Scientist: The target is the bacterial predicted N-acetyltransferase YhbS: MIIIKSNDIHLIEILAWLEREERESGEGFNCNHEIIRDSLQKGEVFCAVAGTEVVGFVVHNRKSVGASIDILEVKPEHRRRGIGKLLALDAIKRLFASGAEFITVECAPRRSEPFWRDLGFLPTGEPRRSIWENPRLILVDEG

The starting minibinder is: SAFDRLNPSDEELEADFRIAMSAIEAAKGDPRRERALVRYFVGILSRGSPAYRRLARRLLAAVEASR

Modelled complex:
């Protein structure tokens, strides 16, 4: 398995994968596809590839001072093999190497918070305005 | 999120200022984290409505004055 910057062939596979999950979940169509497409054009989508199969991907957004990791997905049949952690660690290394001073995440779903906490992300200090609001965490480059 | 109201009241603005300052103050003794949180909150506020953009300037001034 390798992690590489996504191309248009990977994008087709990602979008087909997400469409299948939306159909199976019974959820309506969402606009994550536009975000992923826009981010790919900026070089901010990276895939975990096993052989010729995309098994996971990450989308990030580099801004002037900091960055965010906006999407991290692993195919259900490939989960719990550390692929998500590898994608996250690779993205973190890349973002800090680019000069980002911090990285933020929104824990959506909320149950993902322990995953990000284990990577060293900590609360920003913002109180949640309701119990329904997803936690926001920040990771600072400690050098 | 907390900092995205279109027309926040003076009470809401003061509460939001205290949230940001409290988080920054809690990071005293960790200069990299303190700087990162200052830039994080200023960034959010600066992308907000005019009231939040004024709050960003107030936050920067307060952090400068506390040195």
């Amino acid at each position: 398995m390798i992690i590489i910057k996504s191309n248009d062939i990977h994008l087709i596979e990602i979008l087909a994968w997400l469409e299948r999950e939306e159909r199976e979940s019974g959820e309506g169509f969402n606009c994550n596809h536009e975000i992923i497409r826009d981010s790919l054009q900026k070089g901010e989508v990276f895939c975990a590839v096993a052989g010729t199969e995309v098994v996971g991907f990450v989308v990030h957004n580099r801004k002037s001072v900091g960055a965010s990791i906006d999407i991290l997905e692993v195919k259900p049949e490939h989960r719990r093999r550390g692929i998500g952690k590898l994608l996250a660690l690779d993205a973190i290394k890349r973002l800090f190497a680019s000069g980002a001073e911090f990285i933020t995440v929104e824990c959506a779903p909320r149950r993902s918070e322990p995953f990000w906490r284990d990577l060293g992300f900590l609360p920003t200090g913002e109180p949640r305005r309701s119990i329904w609001e997803n936690p926001r965490l920040i990771l600072v480059d400690e050098g | 999120s907390a900092f995205d109201r279109l027309n926040p009241s003076d009470e809401e603005l003061e509460a939001d200022f205290r949230i940001a300052m409290s988080a920054i103050e809690a990071a005293k003794g960790d200069p990299r984290r303190e700087r990162a949180l200052v830039r994080y909150f200023v960034g959010i506020l600066s992308r907000g409505s005019p009231a939040y953009r004024r709050l960003a300037r107030r936050l920067l001034a307060a952090v400068e004055a506390s040195r």

Colleague: All structures and outcomes here come from computational prediction, without any experimental check.

Scientist: The first mutant is A2→I + A36→K. Binder A2 grazes target R129 and E133, while A36 rests against target F102 and V140. In the model, does this tighten or loosen the complex?

Colleague: It loosens it greatly, leaving no reliable pose. A long, charged lysine may not fit against those hydrophobic residues, though either substitution could be responsible.

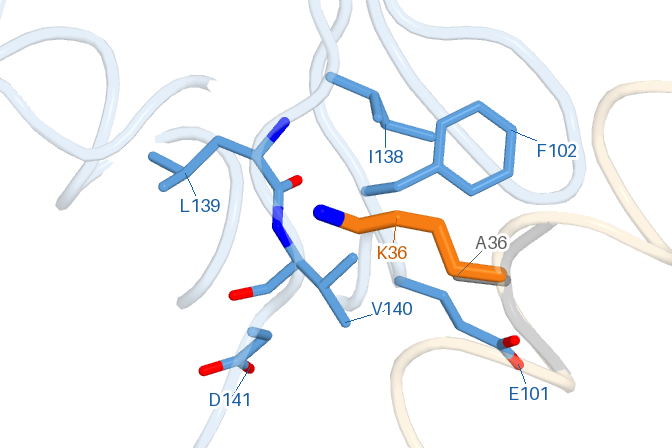
A36→K overlaid on the earlier pose near target F102 and V140, with the old side chain gray, the new one orange and target residues blue. Only one of the repeated predictions is pictured each time, with dashes for its possible hydrogen bonds; only those that persist from model to model count as bonds in the text.

Scientist: Tighter or looser binding after R33→K + A36→G? Binder R33 hydrogen-bonds to the backbone of target P123 and, like A36, touches target V140.

Colleague: Much looser, by prediction, with no dependable placement. Lysine may miss arginine's hydrogen bond, while glycine removes a packing methyl group and tends to destabilize helices.

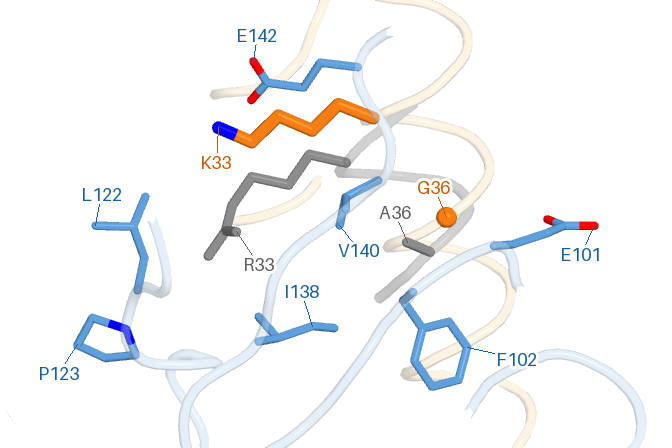
R33→K + A36→G with target F102, P123 and V140.

Scientist: Binder D16 forms a salt bridge with target R129, and A36 meets target F102 and V140. What does D16→E + A36→L do to the strength of the complex?

Colleague: It is predicted to weaken it severely, and the pose becomes uncertain. Glutamate keeps the charge, so I suspect leucine is too bulky, but that isn't isolated.

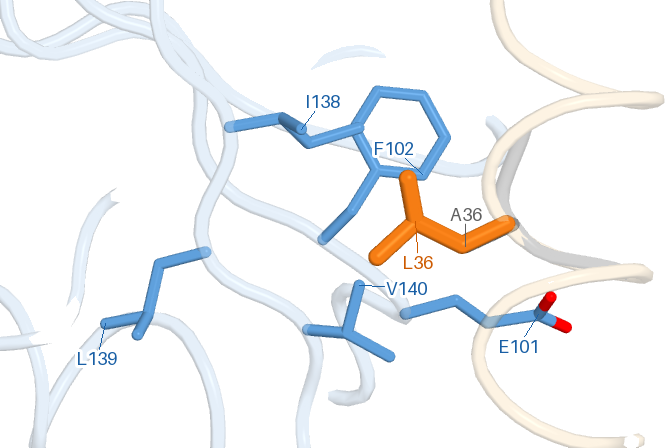
A36→L overlaid on the earlier pose near target F102 and V140.

Scientist: Binder R32 touches target E142 and hydrogen-bonds to the D141 backbone. Binder Y40 lies against target F102, T104, T124, E126 and I138, hydrogen-bonding to E126. Should I worry that R32→Y + Y40→L might wreck binding?

Colleague: Yes, binding is predicted to worsen sharply, with no trustworthy pose. Leucine lacks tyrosine's broad ring and hydroxyl, though losing R32 may also matter.

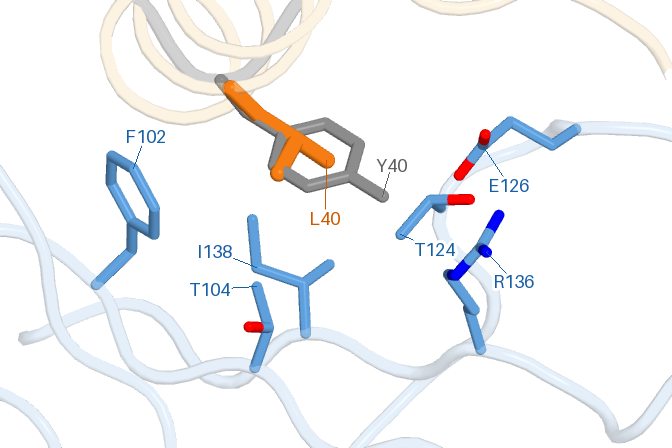
Y40→L overlaid on the earlier pose near target F102, T104 and E126.

Scientist: Binder R47 sits near target K63, another positive charge. Explain what R47→E does to binding.

Colleague: It leaves predicted binding about unchanged, so R47 stays. Glutamate forms a salt bridge with K63, and binder R33 picks up target L122. Perhaps the charge pair is too exposed to water to contribute much.

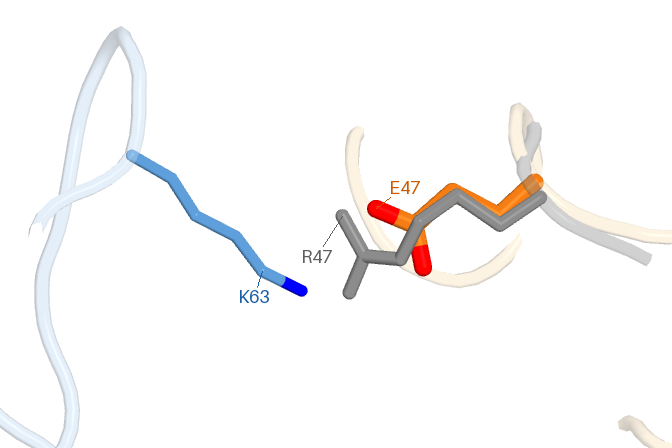
R47→E with target K63.

Scientist: Would Y40→A alone, removing the ring that lies across target F102 and its neighbours, bind less well than the best design so far?

Colleague: Yes, far less well in the model, which finds no convincing pose. This isolates Y40, whose wide packing and hydrogen bond to target E126 probably anchor the binder's second helix.

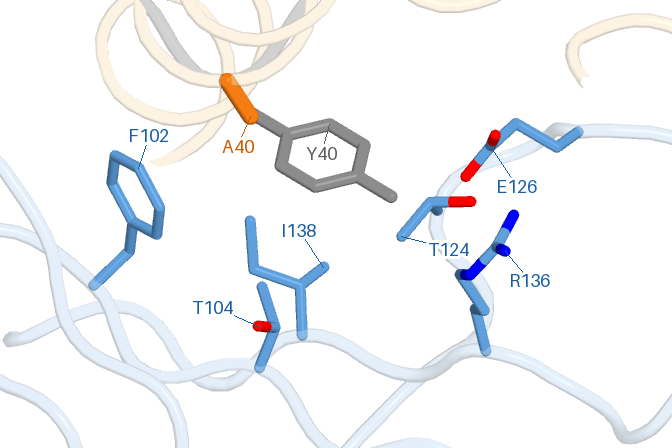
Y40→A overlaid on the earlier pose near target F102, T104 and E126.

Scientist: Binder I19 touches target P127, and R33 reaches target V140 and the P123 backbone. Does I19→T + R33→M tighten or loosen the modelled complex?

Colleague: It tightens it, and both substitutions carry forward. T19 still touches P127, while M33 gives up the hydrogen bond and packs against target I138 and V140. Binder A2 gains target P127, while A36 loses V140 and R39 loses its packing on E101. Methionine plausibly suits that hydrophobic patch, but threonine may share the credit.

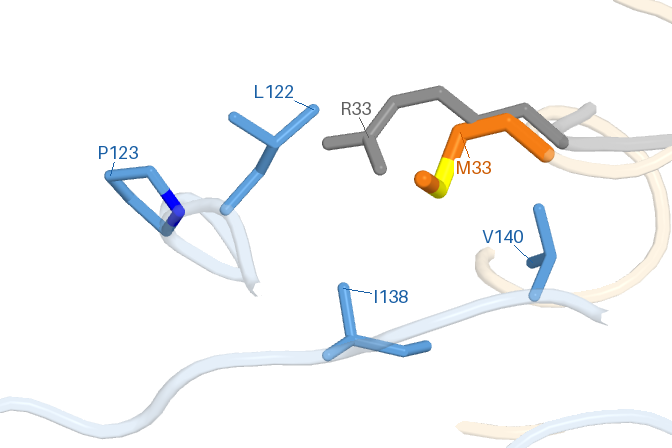
R33→M with target P123, I138 and V140.

Scientist: Binder A23 now only brushes target T124 and G125. Tighter or looser after A23→R?

Colleague: Tighter, the model says, making this the best design so far. Arginine lies along T124 and G125 and hydrogen-bonds to the target's P123 backbone. Its reach apparently restores the bond that R33 once supplied.

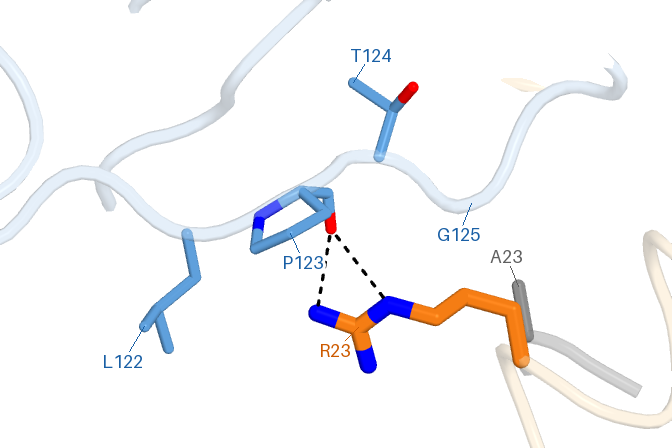
A23→R with target P123, T124 and G125.

Scientist: What does A36→L + Y40→K do to the complex's strength? Both old residues touch target F102, and Y40 also contacts target T104, T124 and E126.

Colleague: It weakens the predicted complex drastically, and no pose is credible. Lysine could pair with E126 but presumably cannot replace the ring's packing, and leucine may add crowding.

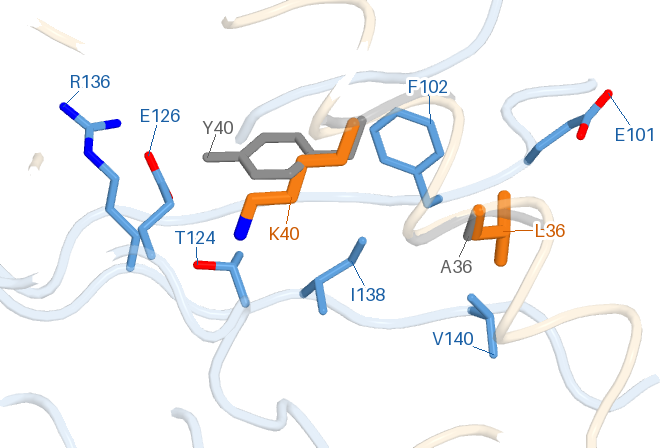
A36→L + Y40→K overlaid on the earlier pose near target F102, E126 and V140.

Scientist: Binder R23 holds the target's P123–G125 loop, and M33 covers target I138 and V140. Should I fear for binding with R23→N + M33→Y?

Colleague: Yes, it is expected to be much worse. N23 touches only target G125, hydrogen-bonding to its backbone. Y33 moves to target L122 and bonds to the P123 backbone. Binder Y40 regains target I138, but that seemingly cannot offset the lost arginine and methionine contacts.

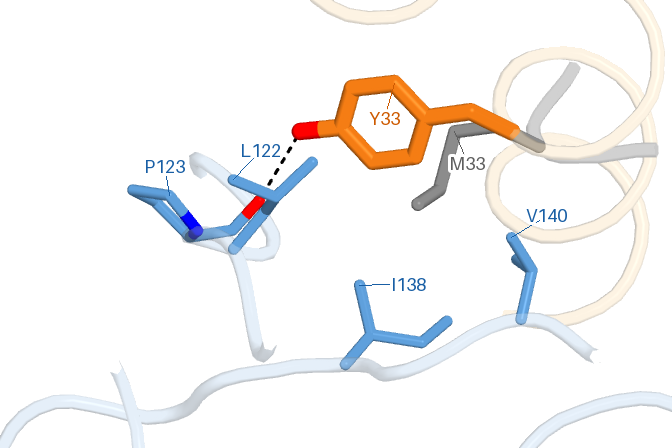
M33→Y with target L122, P123, I138 and V140.

Scientist: Explain what Y52→F does. That tyrosine, in the binder's third helix, just skims target R129.

Colleague: Predicted binding hardly changes, so Y52 stays. Phenylalanine makes no lasting target contact. Binder A2 and D16 also lose their hydrogen bond and salt bridge to R129, suggesting those links are dispensable.

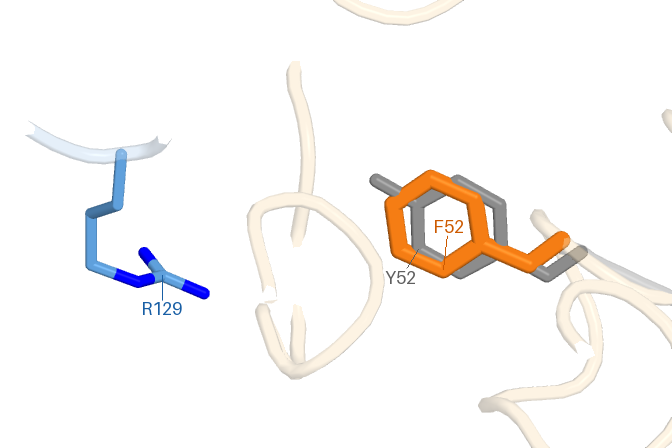
Y52→F with target R129.

Scientist: Would R23→Y, replacing the arginine along target P123, T124 and G125, bind less well than the best design so far?

Colleague: Yes, far less well by prediction, with no secure pose. A rigid ring probably cannot follow the loop and reach its backbone as arginine does.

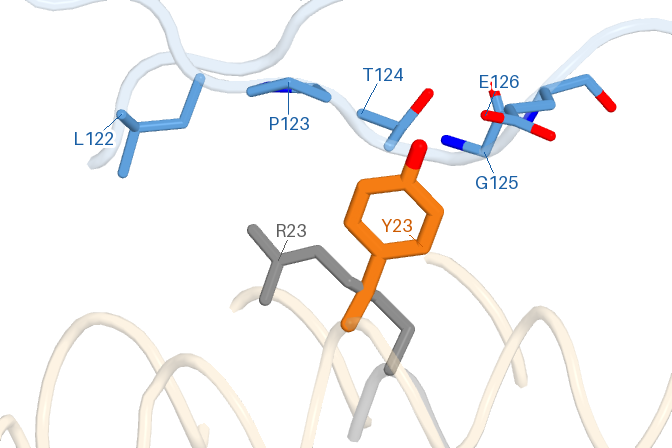
R23→Y with target P123, T124 and G125.

Scientist: Binder A36 touches target F102, while R39 touches target V65 and forms a salt bridge with E101. In the model, does A36→I + R39→K tighten or loosen the complex?

Colleague: It loosens it considerably. I36 contacts target E101, F102 and V140, and K39 keeps the salt bridge but leaves V65. Target I138 loses binder M33 and gains Y40. Isoleucine may wedge the helix out of position, though lysine could contribute.

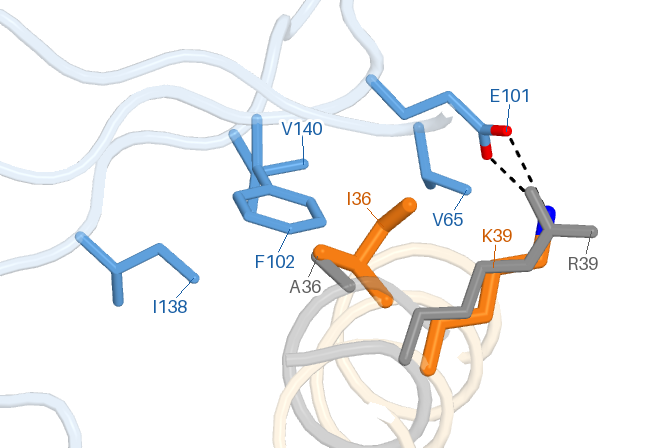
A36→I + R39→K with target V65, E101, F102 and V140.

Scientist: Binder L6 has no lasting target contact, and F41 leans on target E126. Tighter or looser after L6→K + F41→M?

Colleague: Predicted tighter, and both carry forward. K6 makes no stable contact either, and M41 only grazes target T124, G125 and E126. The binder's N-terminus rearranges: S1 hydrogen-bonds to target E126 and E133, and A2 to the P127 backbone, while A2 and D16 release target R129. Flexible methionine may accommodate the loop better than a ring.

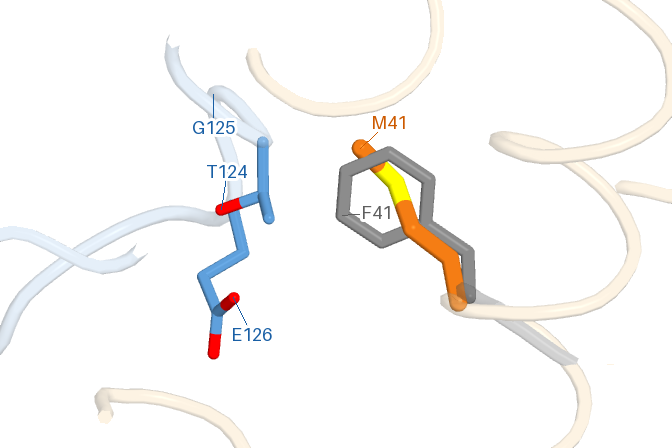
F41→M with target T124, G125 and E126.

Scientist: What does K6→L do to the complex's strength? It reverts that lysine, which sits clear of the target.

Colleague: Nothing notable in the prediction, so K6 stays. Leucine also remains clear. The new S1 and A2 hydrogen bonds vanish, while binder M41 and I44 settle against target E126. That points to F41→M as the source of the previous gain, and suggests those bonds are optional.

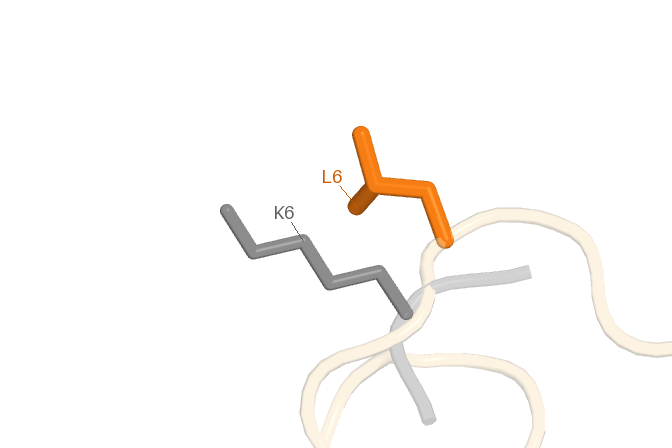
K6→L, with no target residue near enough to draw.

Scientist: R23→M replaces the side chain that lies on target T124 and G125 and bonds to P123. Should I worry about binding?

Colleague: Yes, a large loss is predicted. Methionine shifts to target G125 and E126, and the binder's N-terminus trades contacts with target E126 and P127 for R129. Methionine is long and flexible but cannot donate that hydrogen bond, so arginine's polar tip probably matters.

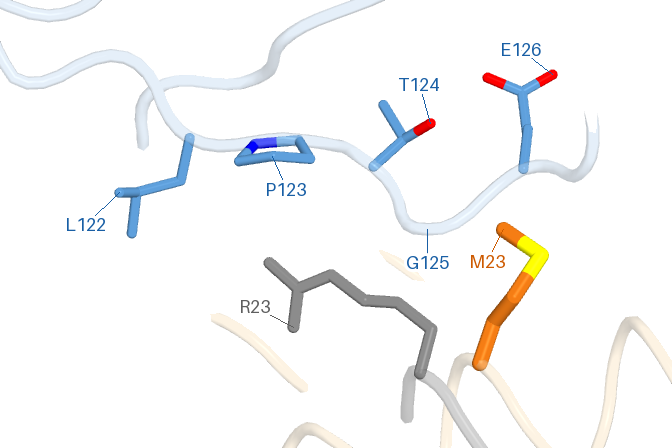
R23→M with target P123, G125 and E126.

Scientist: Explain what R39→A does, given that arginine's contact with target V65 and salt bridge to E101.

Colleague: It leaves modelled binding about the same, and R39 is kept. Alanine scarcely reaches target V65 and F102, so the salt bridge looks expendable. That makes isoleucine the likelier culprit in A36→I + R39→K.

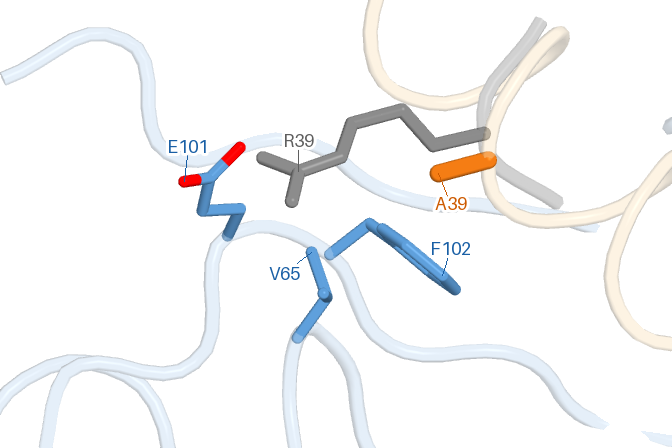
R39→A with target V65, E101 and F102.

Scientist: Binder T19 touches target P127, and M33 touches target I138 and V140. Would T19→V + M33→R bind less well than the best design so far?

Colleague: Yes, much less well in the model. V19 keeps P127. R33 contacts target L122 and V140 and takes the P123 backbone bond, while binder R23 loses P123 and T124 and bonds to G125 instead. Binder A36 and Y40 pick up target V140 and I138, respectively. The arginines seem to compete for one site, although valine's role isn't isolated.

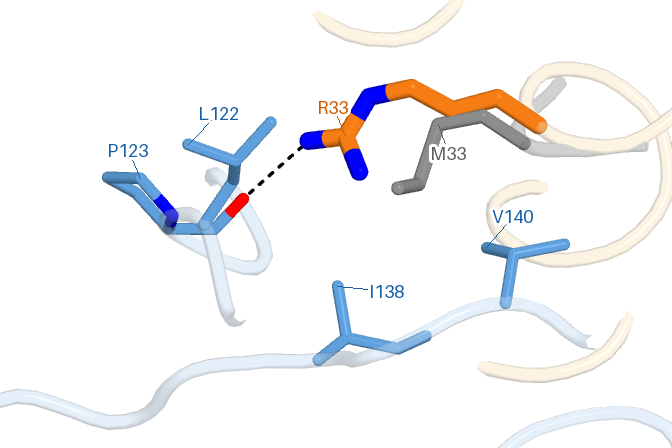
M33→R with target L122, P123, I138 and V140.

Scientist: Which design is best overall?

Colleague: It carries L6→K + I19→T + A23→R + R33→M + F41→M, and is predicted to bind far better than the start, with a confidently modelled interface.

Its sequence is: SAFDRKNPSDEELEADFRTAMSRIEAAKGDPRMERALVRYMVGILSRGSPAYRRLARRLLAAVEASR

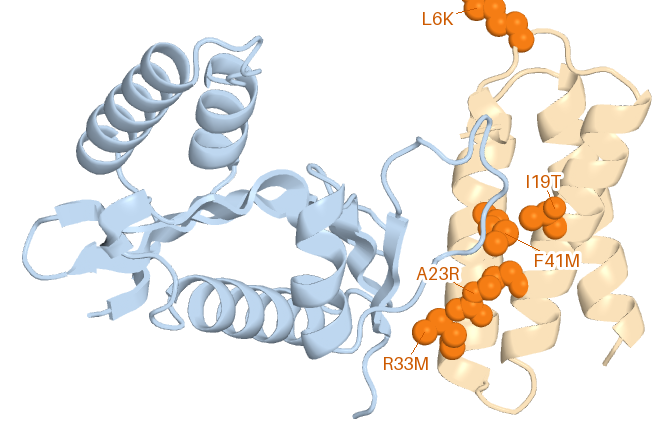
The final complex, with the target pale blue, the binder pale orange and side chains that differ from the start as orange spheres.

Scientist: So what does this target want from a binder?

Colleague: The predictions favor a helix packed across target F102, T104, I138 and V140. Binder position 40 wants tyrosine, for broad packing and a hydrogen bond to target E126. Position 23 wants arginine reaching the target's P123 backbone, and methionine at 41 appears preferable to phenylalanine. Although never changed alone, position 33 seems to want a flexible hydrophobic side chain, and 36 a small alanine.

The predictions argue against replacing Y40 or R23, using glycine or bulky residues at 36, or placing a rival hydrogen-bond donor at 33. Salt bridges from binder positions 16, 39 and 47 seem to add little beside close packing and a well-placed backbone hydrogen bond.